# Antibody substitutions against a Nocardiaceae PASTA domain-containing protein

Target, the PASTA domain-containing protein: MPNVVCMNLQAAQNKIQEAGVWYSRSTDATGKGRRQVLDANWIVVAQTPNPGVLIGEGDAVLSVVKNGEPNSCR

Starting Fv, with heavy (HC) and light (LC) chains each numbered sequentially: VH: QVQLVQSGAEVKKPGSSVKVSCKASGYTFTDYYMHWVRQAPGQGLEWIGWIDPKDGETEYNEKFKGKATITADESTNTAYMELSSLRSEDTAVYYCAREGPGGGLDYWGQGTLVTVSS VL: DIQMTQSPSTLSASVGDRVTITCRSSQSILDSNGEEYLEWYQQKPGKAPKLLIYKVSNLGSGVPARFSGSGSGTEFTLTISSLQPDDFATYYCFQLGSKSSTFGQGTKVEVK

This is the structural model for those sequences.
């Protein structure tokens, strides 16, 4: 599992795909249930599992907020 | 109590434009996508597009690109849809609808009849 | 673009009947996050549509338990377990997509 926290969601998914895993999942960290339509407009604020853990398809879960929403990355 | 209130019916000539408003209340306007849907008389539902009121991100049905322009004004909690170069085929009821948590258009405006006739 | 095709176009039924409406997509509606945003709407003449089902099988707020949704991939079903007088209406499936969203053509459920 690569380290993708504080990347935009599109870049995070690309990095996971470069590690050999095609499918990852994302969820709205605010709990509002919004769809991530344009992945580049979302920032990864948490990941499961931690970096360095081996993952298969669908094991990676990325918690995201939209650009400009409160987060610890800036 | 979530409420979407649309502007009143319009009668327009071919070649003109119209701007339909949708005023939201009872929720945080910038937290949810707003969709526009039309229904011609006696016909089914047709999706036009949506906007994220927070940042102005939009997506349109290809059929309506260049025809419809969707905007939002955060300061008035109002979404707008403008139709240009009106034709008789644009005669329809136009709805705004909110996309709720996890998907689903959970609240709808009352609809706005736009009639295009010469 | 994804086409959504409903069957039947018109359905005659009596109160108490089990009603099944099918919606087929021209391709998989599975998004990049593993979700299927397949929705069902009820509409009565002169009224705005009402959300019945979202994400294939989740009941909308205040929707009676006699409504259920199922399916996956390219074939989805709305079921009314015991039709009530309030259920005579037109029903639409809708795929809520990442690039474009599409309604089915509708199914009118009318009194037999």

All structures and outcomes here are computed predictions, untested by experiment.

## 1. HC position 32

The HC p.Tyr32Arg candidate is predicted to bind more strongly than the starting design. In CDR-H1, tyrosine only grazes target Lys32, whereas arginine hydrogen-bonds to its backbone. A long, flexible donor seems to suit this spot despite the lysine's positive charge.

Elsewhere, HC Lys54 gains a salt bridge to target Glu69 but approaches the like-charged target Lys32, and HC Tyr33 leaves target Val37. The substitution is carried forward.

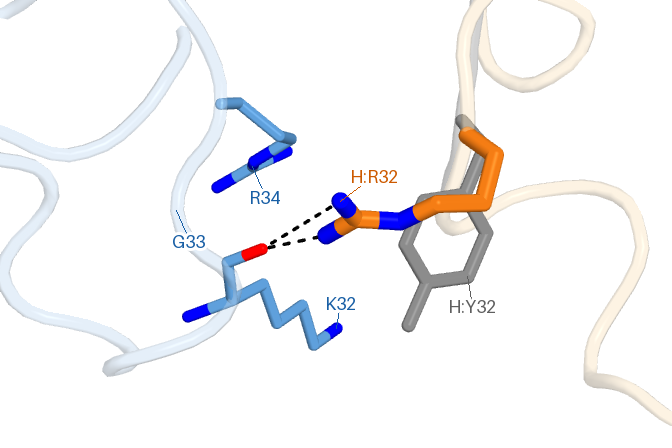
HC p.Tyr32Arg near target Lys32, Gly33 and Arg34, with the old side chain gray, the new one orange and target residues blue. The close-ups each come from a single predicted structure, whose polar contacts are dashed; the text follows the consensus of the predictions, so the two can differ.

## 2. HC positions 33 and 102, LC position 32

All told, HC p.Tyr33Ile/p.Gly102Glu with LC p.Ser32Asn is predicted to bind more weakly than the best design so far. HC Tyr33 lies against target Arg35 and hydrogen-bonds to its backbone; isoleucine merely brushes target Val37. LC Asn32 loses serine's hydrogen bond to target Asp39, while HC Glu102 preserves the backbone bond to target Gly33. Either lost bond could matter.

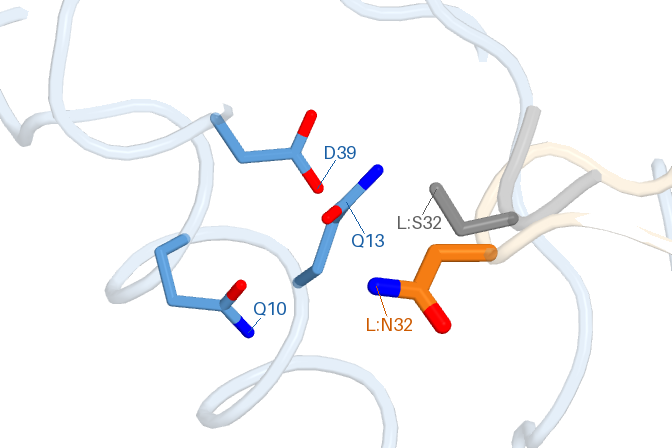
LC p.Ser32Asn near target Gln10, Gln13 and Asp39.

## 3. HC position 55, LC position 37

Predicted annotation for HC p.Asp55Glu with LC p.Tyr37Glu: affinity-reducing. In CDR-H2, the longer glutamate still touches target Lys66 but loses aspartate's salt bridge. LC Glu37 gives up tyrosine's close contact with target Arg35, and HC Gly102 loses its backbone bond. A complementary charge apparently helps little without suitable geometry.

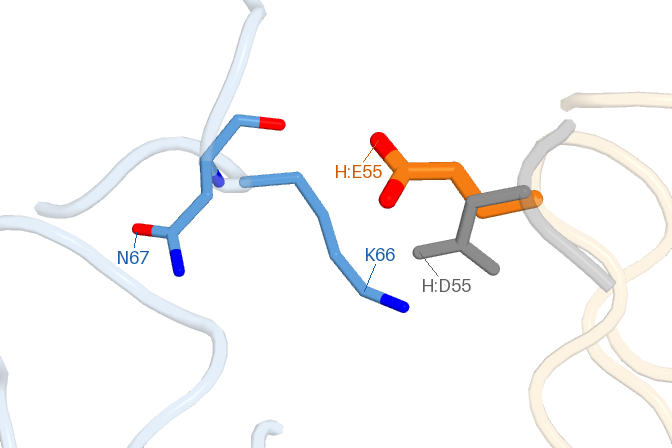
HC p.Asp55Glu near target Lys66 and Asn67.

## 4. HC position 32, LC positions 32 and 98

If the binder undergoes HC p.Arg32Tyr and LC p.Ser32Leu/p.Ser98Pro, its complex is expected to form far less readily. Restoring tyrosine removes the bond to the target Lys32 backbone. LC Leu32 cannot replace serine's bond to target Asp39, and LC Pro98, like serine, only skims the target. The reversion probably contributes, given candidate 1.

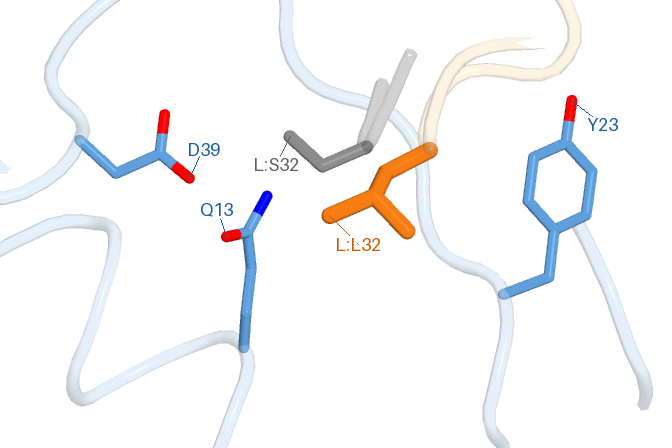
LC p.Ser32Leu near target Gln13, Tyr23 and Asp39.

## 5. HC position 32

The HC p.Arg32Asp candidate is expected to bind far more weakly than the best design so far. Aspartate hardly reaches target Lys32, so arginine's backbone bond disappears, as does the salt bridge from HC Lys54 to target Glu69. An acid beside a lysine looks attractive, but reach and hydrogen-bond donation seem more important here.

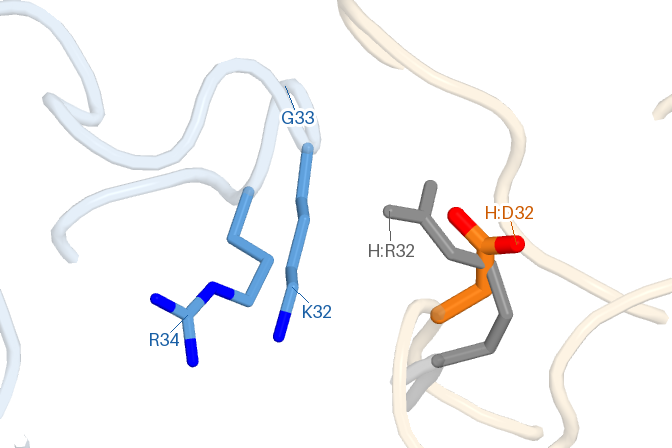
HC p.Arg32Asp near target Lys32, Gly33 and Arg34.

## 6. HC positions 32, 55 and 99

All told, HC p.Arg32Glu/p.Asp55Glu/p.Glu99Asp is predicted to bind far more weakly. The original residues bond to the target Lys32 backbone and form salt bridges with target Lys66 and Arg35, respectively. The candidate cannot be placed reliably on the target, so its contacts are unknown. Changing an acid's length may disrupt a pairing, but no substitution can be singled out.

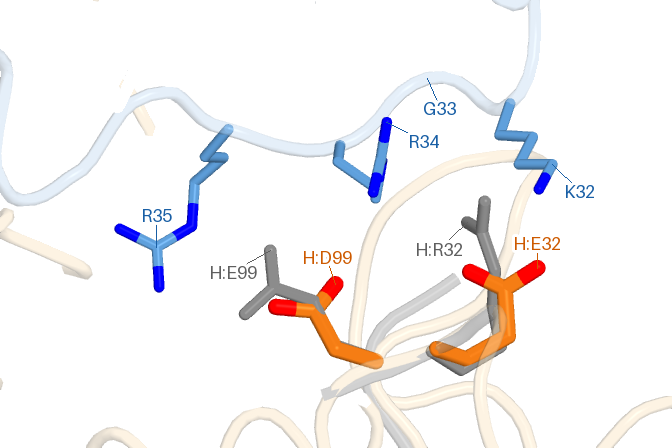
HC p.Glu99Asp/p.Arg32Glu, laid onto the earlier design's pose, near target Lys32, Gly33, Arg34 and Arg35.

## 7. HC position 105

Predicted annotation for HC p.Leu105Ile: affinity-neutral. Neither side chain at this CDR-H3 position keeps a lasting contact with the target, which plausibly explains why exchanging similar hydrophobic residues matters so little. Leucine stays.

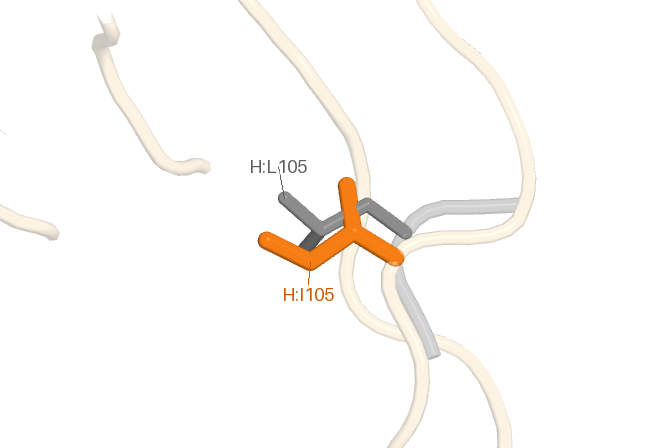
HC p.Leu105Ile, with no target residue close enough to be drawn.

## 8. HC position 31

If the binder undergoes HC p.Asp31Tyr, its complex is expected to form less readily. Tyrosine still rests against target Lys32 but cannot reproduce aspartate's salt bridge, and HC Lys54 also loses target Glu69. The neighboring CDR-H1 positions thus seem to divide the work: 31 pairs with the lysine's charge, while 32 bonds to its backbone.

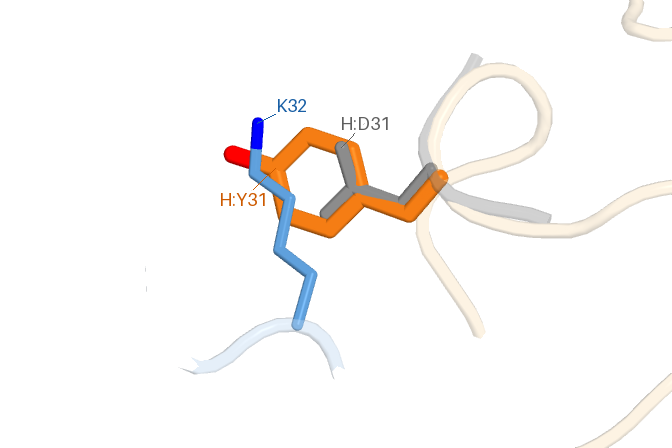
HC p.Asp31Tyr near target Lys32.

## 9. HC position 33

The HC p.Tyr33Arg candidate is predicted to bind far more weakly than the best design so far. Arginine contacts target Val37, but forfeits tyrosine's packing and backbone bond at target Arg35 and brings a like charge near it. With isoleucine also missing those interactions, an aromatic ring bearing a hydroxyl appears well suited here.

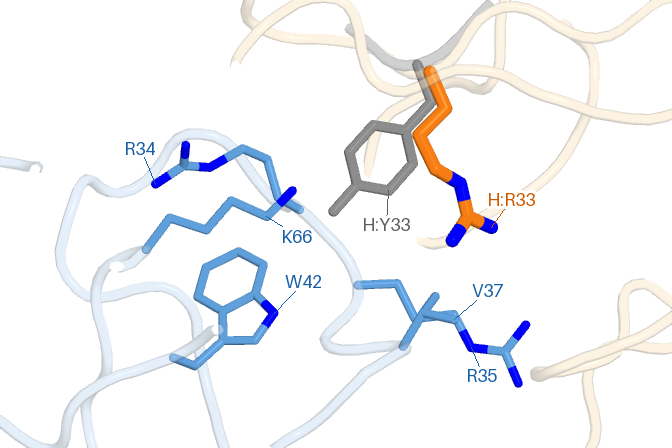
HC p.Tyr33Arg near target Arg35, Val37 and Trp42.

## 10. HC positions 33 and 55, LC position 98

All told, HC p.Tyr33Ala/p.Asp55Tyr with LC p.Ser98Glu is predicted to bind far more weakly. HC Ala33 has no stable target contact, and HC Tyr55 touches target Lys66 without a salt bridge. LC Glu98 makes only glancing contacts, and HC Lys54 loses target Glu69. Weakening the hold on both target Arg35 and Lys66 is a likely cause.

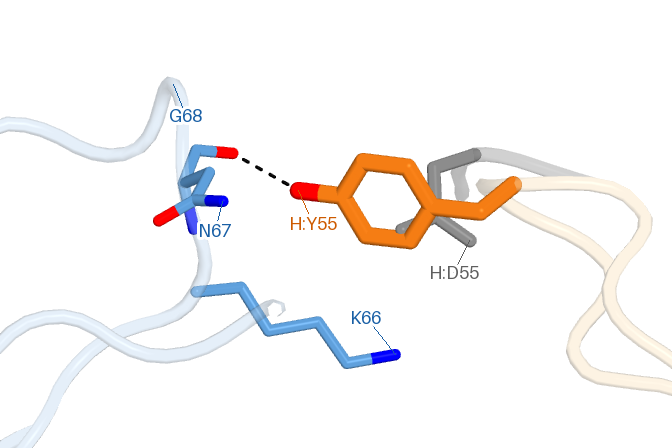
HC p.Asp55Tyr near target Lys66, Asn67 and Gly68.

## 11. HC position 31, LC position 98

Predicted annotation for HC p.Asp31Leu with LC p.Ser98Phe: strongly affinity-reducing. Leucine removes the charge that pairs with target Lys32, while phenylalanine adds bulk where serine lightly meets target Val37. No dependable binding arrangement emerges, so contacts cannot explain the result, although the loss of HC Asp31 echoes candidate 8.

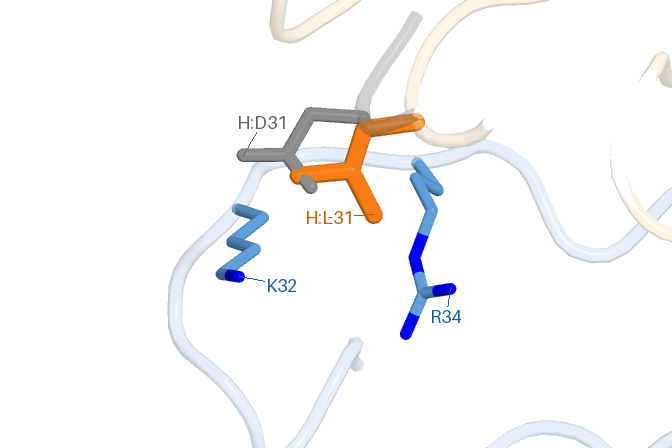
HC p.Asp31Leu near target Lys32 and Arg34.

## 12. HC position 54, LC positions 34 and 98

If the binder undergoes HC p.Lys54Leu and LC p.Gly34Ser/p.Ser98His, its complex is expected to form more readily. HC Leu54 surrenders the salt bridge to target Glu69, but nestles against that residue and target Lys66 and removes a like charge near target Lys32.

In CDR-L1, Ser34 touches and hydrogen-bonds to target Tyr23, which glycine scarcely reaches. In CDR-L3, His98 makes fuller contact with target Val37 than serine does. Any of these could help, and all three substitutions are carried forward.

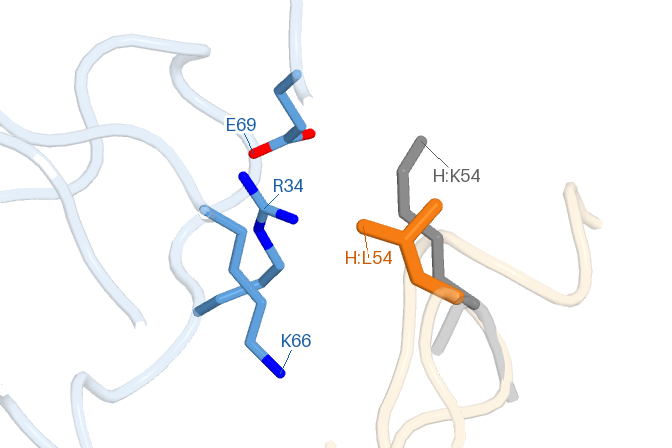
HC p.Lys54Leu near target Arg34, Lys66 and Glu69.

## 13. LC positions 31 and 32

The LC p.Asp31Gln/p.Ser32Leu candidate is expected to bind more weakly than the best design so far, now candidate 12. LC Gln31 grazes target Tyr23, where aspartate has no regular contact. LC Leu32 replaces serine's faint contacts with a backbone bond to target Ser24, and LC Leu30 meets target Tyr23.

However, LC Asn33 loses its hydrogen bonds to target Ser26, and HC Leu54 leaves target Lys66. The new contacts seem not to repay those losses.

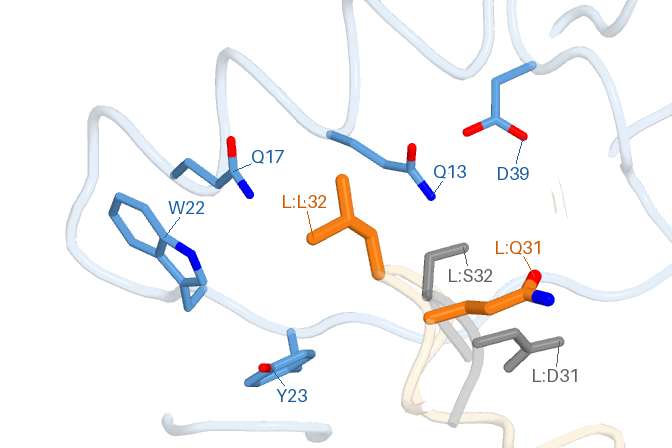
LC p.Asp31Gln/p.Ser32Leu near target Gln13, Trp22, Tyr23 and Asp39.

## 14. HC position 57, LC positions 33 and 37

All told, HC p.Glu57Lys with LC p.Asn33Glu/p.Tyr37Arg is predicted to bind far more weakly. HC Lys57 keeps a hydrogen bond to target Asn41 but loses the salt bridge to target Lys66, and HC Leu54 and Asp55 lose packing there too.

LC Glu33 trades asparagine's bonds with target Tyr23 and Ser26 for one to the target Gln36 backbone. LC Arg37 lies against target Arg35, as tyrosine does, but adds a like charge. Several changes could be costly, so none can be blamed alone.

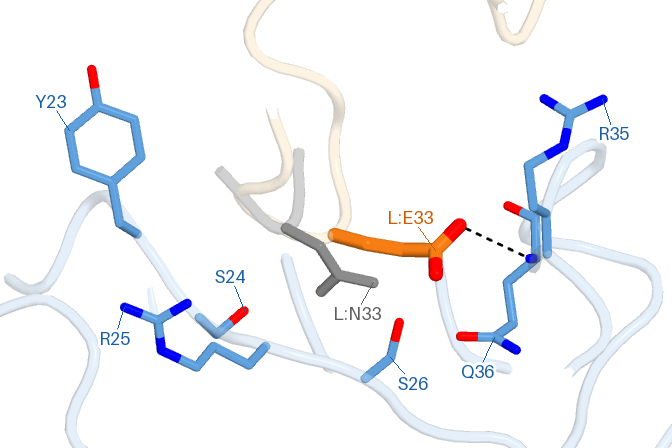
LC p.Asn33Glu near target Tyr23, Arg25, Ser26 and Gln36.

## 15. LC positions 34 and 37

Predicted annotation for LC p.Ser34Arg/p.Tyr37Arg: affinity-enhancing. LC Arg34 stays against target Tyr23 without serine's hydrogen bond, and LC Arg37 maintains the contact with target Arg35. Arginine's flat end can stack on aromatic rings and even other arginines, but the contacts do not clearly explain the gain.

Both substitutions are carried forward. LC Arg37 also appears in candidate 14, a reminder that a combination's outcome does not judge each member.

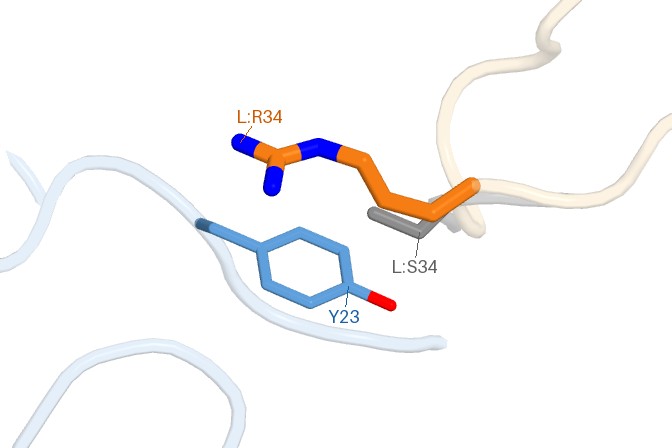
LC p.Ser34Arg near target Tyr23.

## 16. HC position 50, LC positions 32 and 99

If the binder undergoes HC p.Trp50Ile and LC p.Ser32Leu/p.Lys99Tyr, its complex is expected to form less readily than that of the best design so far. Isoleucine only brushes target Val37, which tryptophan's broad ring covers, and LC Leu32 loses serine's light contacts.

LC Tyr99 reaches target Leu38, unlike lysine, and LC Asp31 gains a bond to target Tyr23. Yet HC Leu54 loses its packing, LC Asn33 loses its bond to target Tyr23, and LC Arg37 comes close to the charge of target Arg35. These costs presumably dominate.

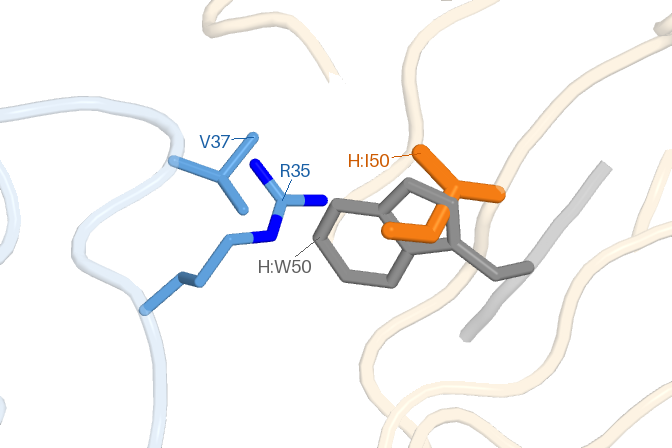
HC p.Trp50Ile near target Arg35 and Val37.

## 17. LC positions 30, 32 and 34

The LC p.Leu30Lys/p.Ser32Leu/p.Arg34Ser candidate is predicted to bind more weakly than the best design so far. Position 30 stays clear of the target, and position 32 remains marginal. LC Ser34 only skims target Tyr23, where arginine sits snugly, and LC Asn33 loses its backbone bond to that residue. A looser hold on this tyrosine may explain the decline.

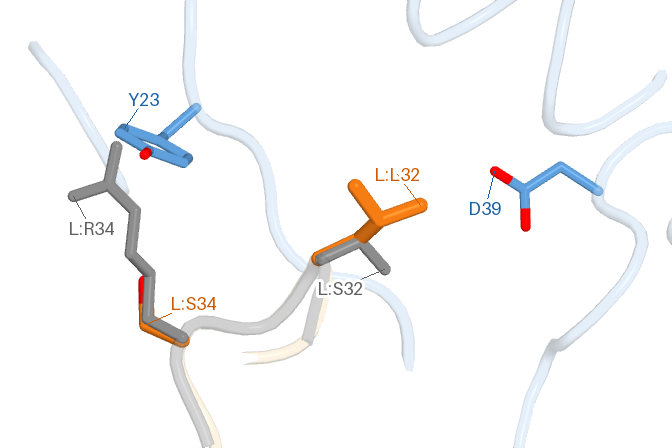
LC p.Ser32Leu/p.Arg34Ser near target Tyr23 and Asp39.

## What the predictions favor

Candidate 15 is the best overall, combining HC p.Tyr32Arg/p.Lys54Leu with LC p.Gly34Arg/p.Tyr37Arg/p.Ser98His relative to the start. It is predicted to bind far better than the starting design, with moderate confidence in the modelled interface.

Final sequence: VH: QVQLVQSGAEVKKPGSSVKVSCKASGYTFTDRYMHWVRQAPGQGLEWIGWIDPLDGETEYNEKFKGKATITADESTNTAYMELSSLRSEDTAVYYCAREGPGGGLDYWGQGTLVTVSS VL: DIQMTQSPSTLSASVGDRVTITCRSSQSILDSNREERLEWYQQKPGKAPKLLIYKVSNLGSGVPARFSGSGSGTEFTLTISSLQPDDFATYYCFQLGHKSSTFGQGTKVEVK

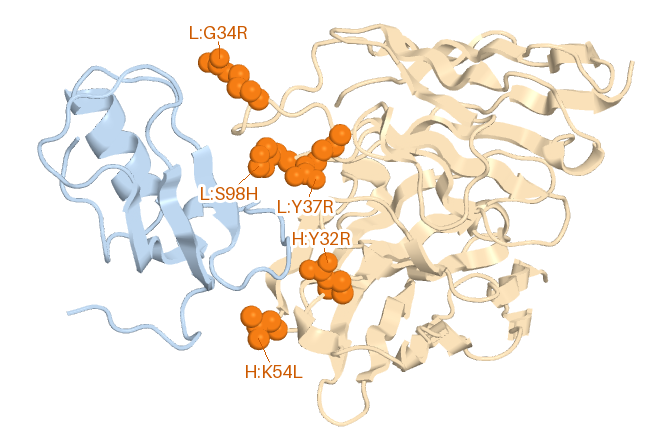
The final complex, with the target pale blue, the binder pale orange and side chains that differ from the start as orange spheres.

The predictions favor well-placed acids facing the target's basic residues: HC Asp31 for target Lys32, HC Glu99 for target Arg35, and HC Asp52, Asp55 and Glu57 for target Lys66. They also favor donors for the target's loop backbone, with HC Arg32 reaching target Lys32 and HC Tyr33 reaching target Arg35. The backbones of HC Gly102 and LC Gly97 bond to target Gly33 and Arg35, respectively.

Around these, the favored design places rings against target Val37 (HC Trp50 and LC His98), a neutral HC Leu54 beside target Lys66 and Glu69, and long side chains against target Tyr23 (LC Arg34) and Arg35 (LC Leu96 and Arg37). LC Asn33 supplies hydrogen bonds to target Tyr23 and Ser26. Among the retained substitutions, only HC Arg32 is tested alone.

The clearest changes to avoid are aspartate at HC 32, arginine at HC 33 and removal of the acid at HC 31. On evidence from combinations only, the predictions also discourage resizing or replacing the other salt-bridging acids, shrinking HC Trp50 and putting leucine at LC 32.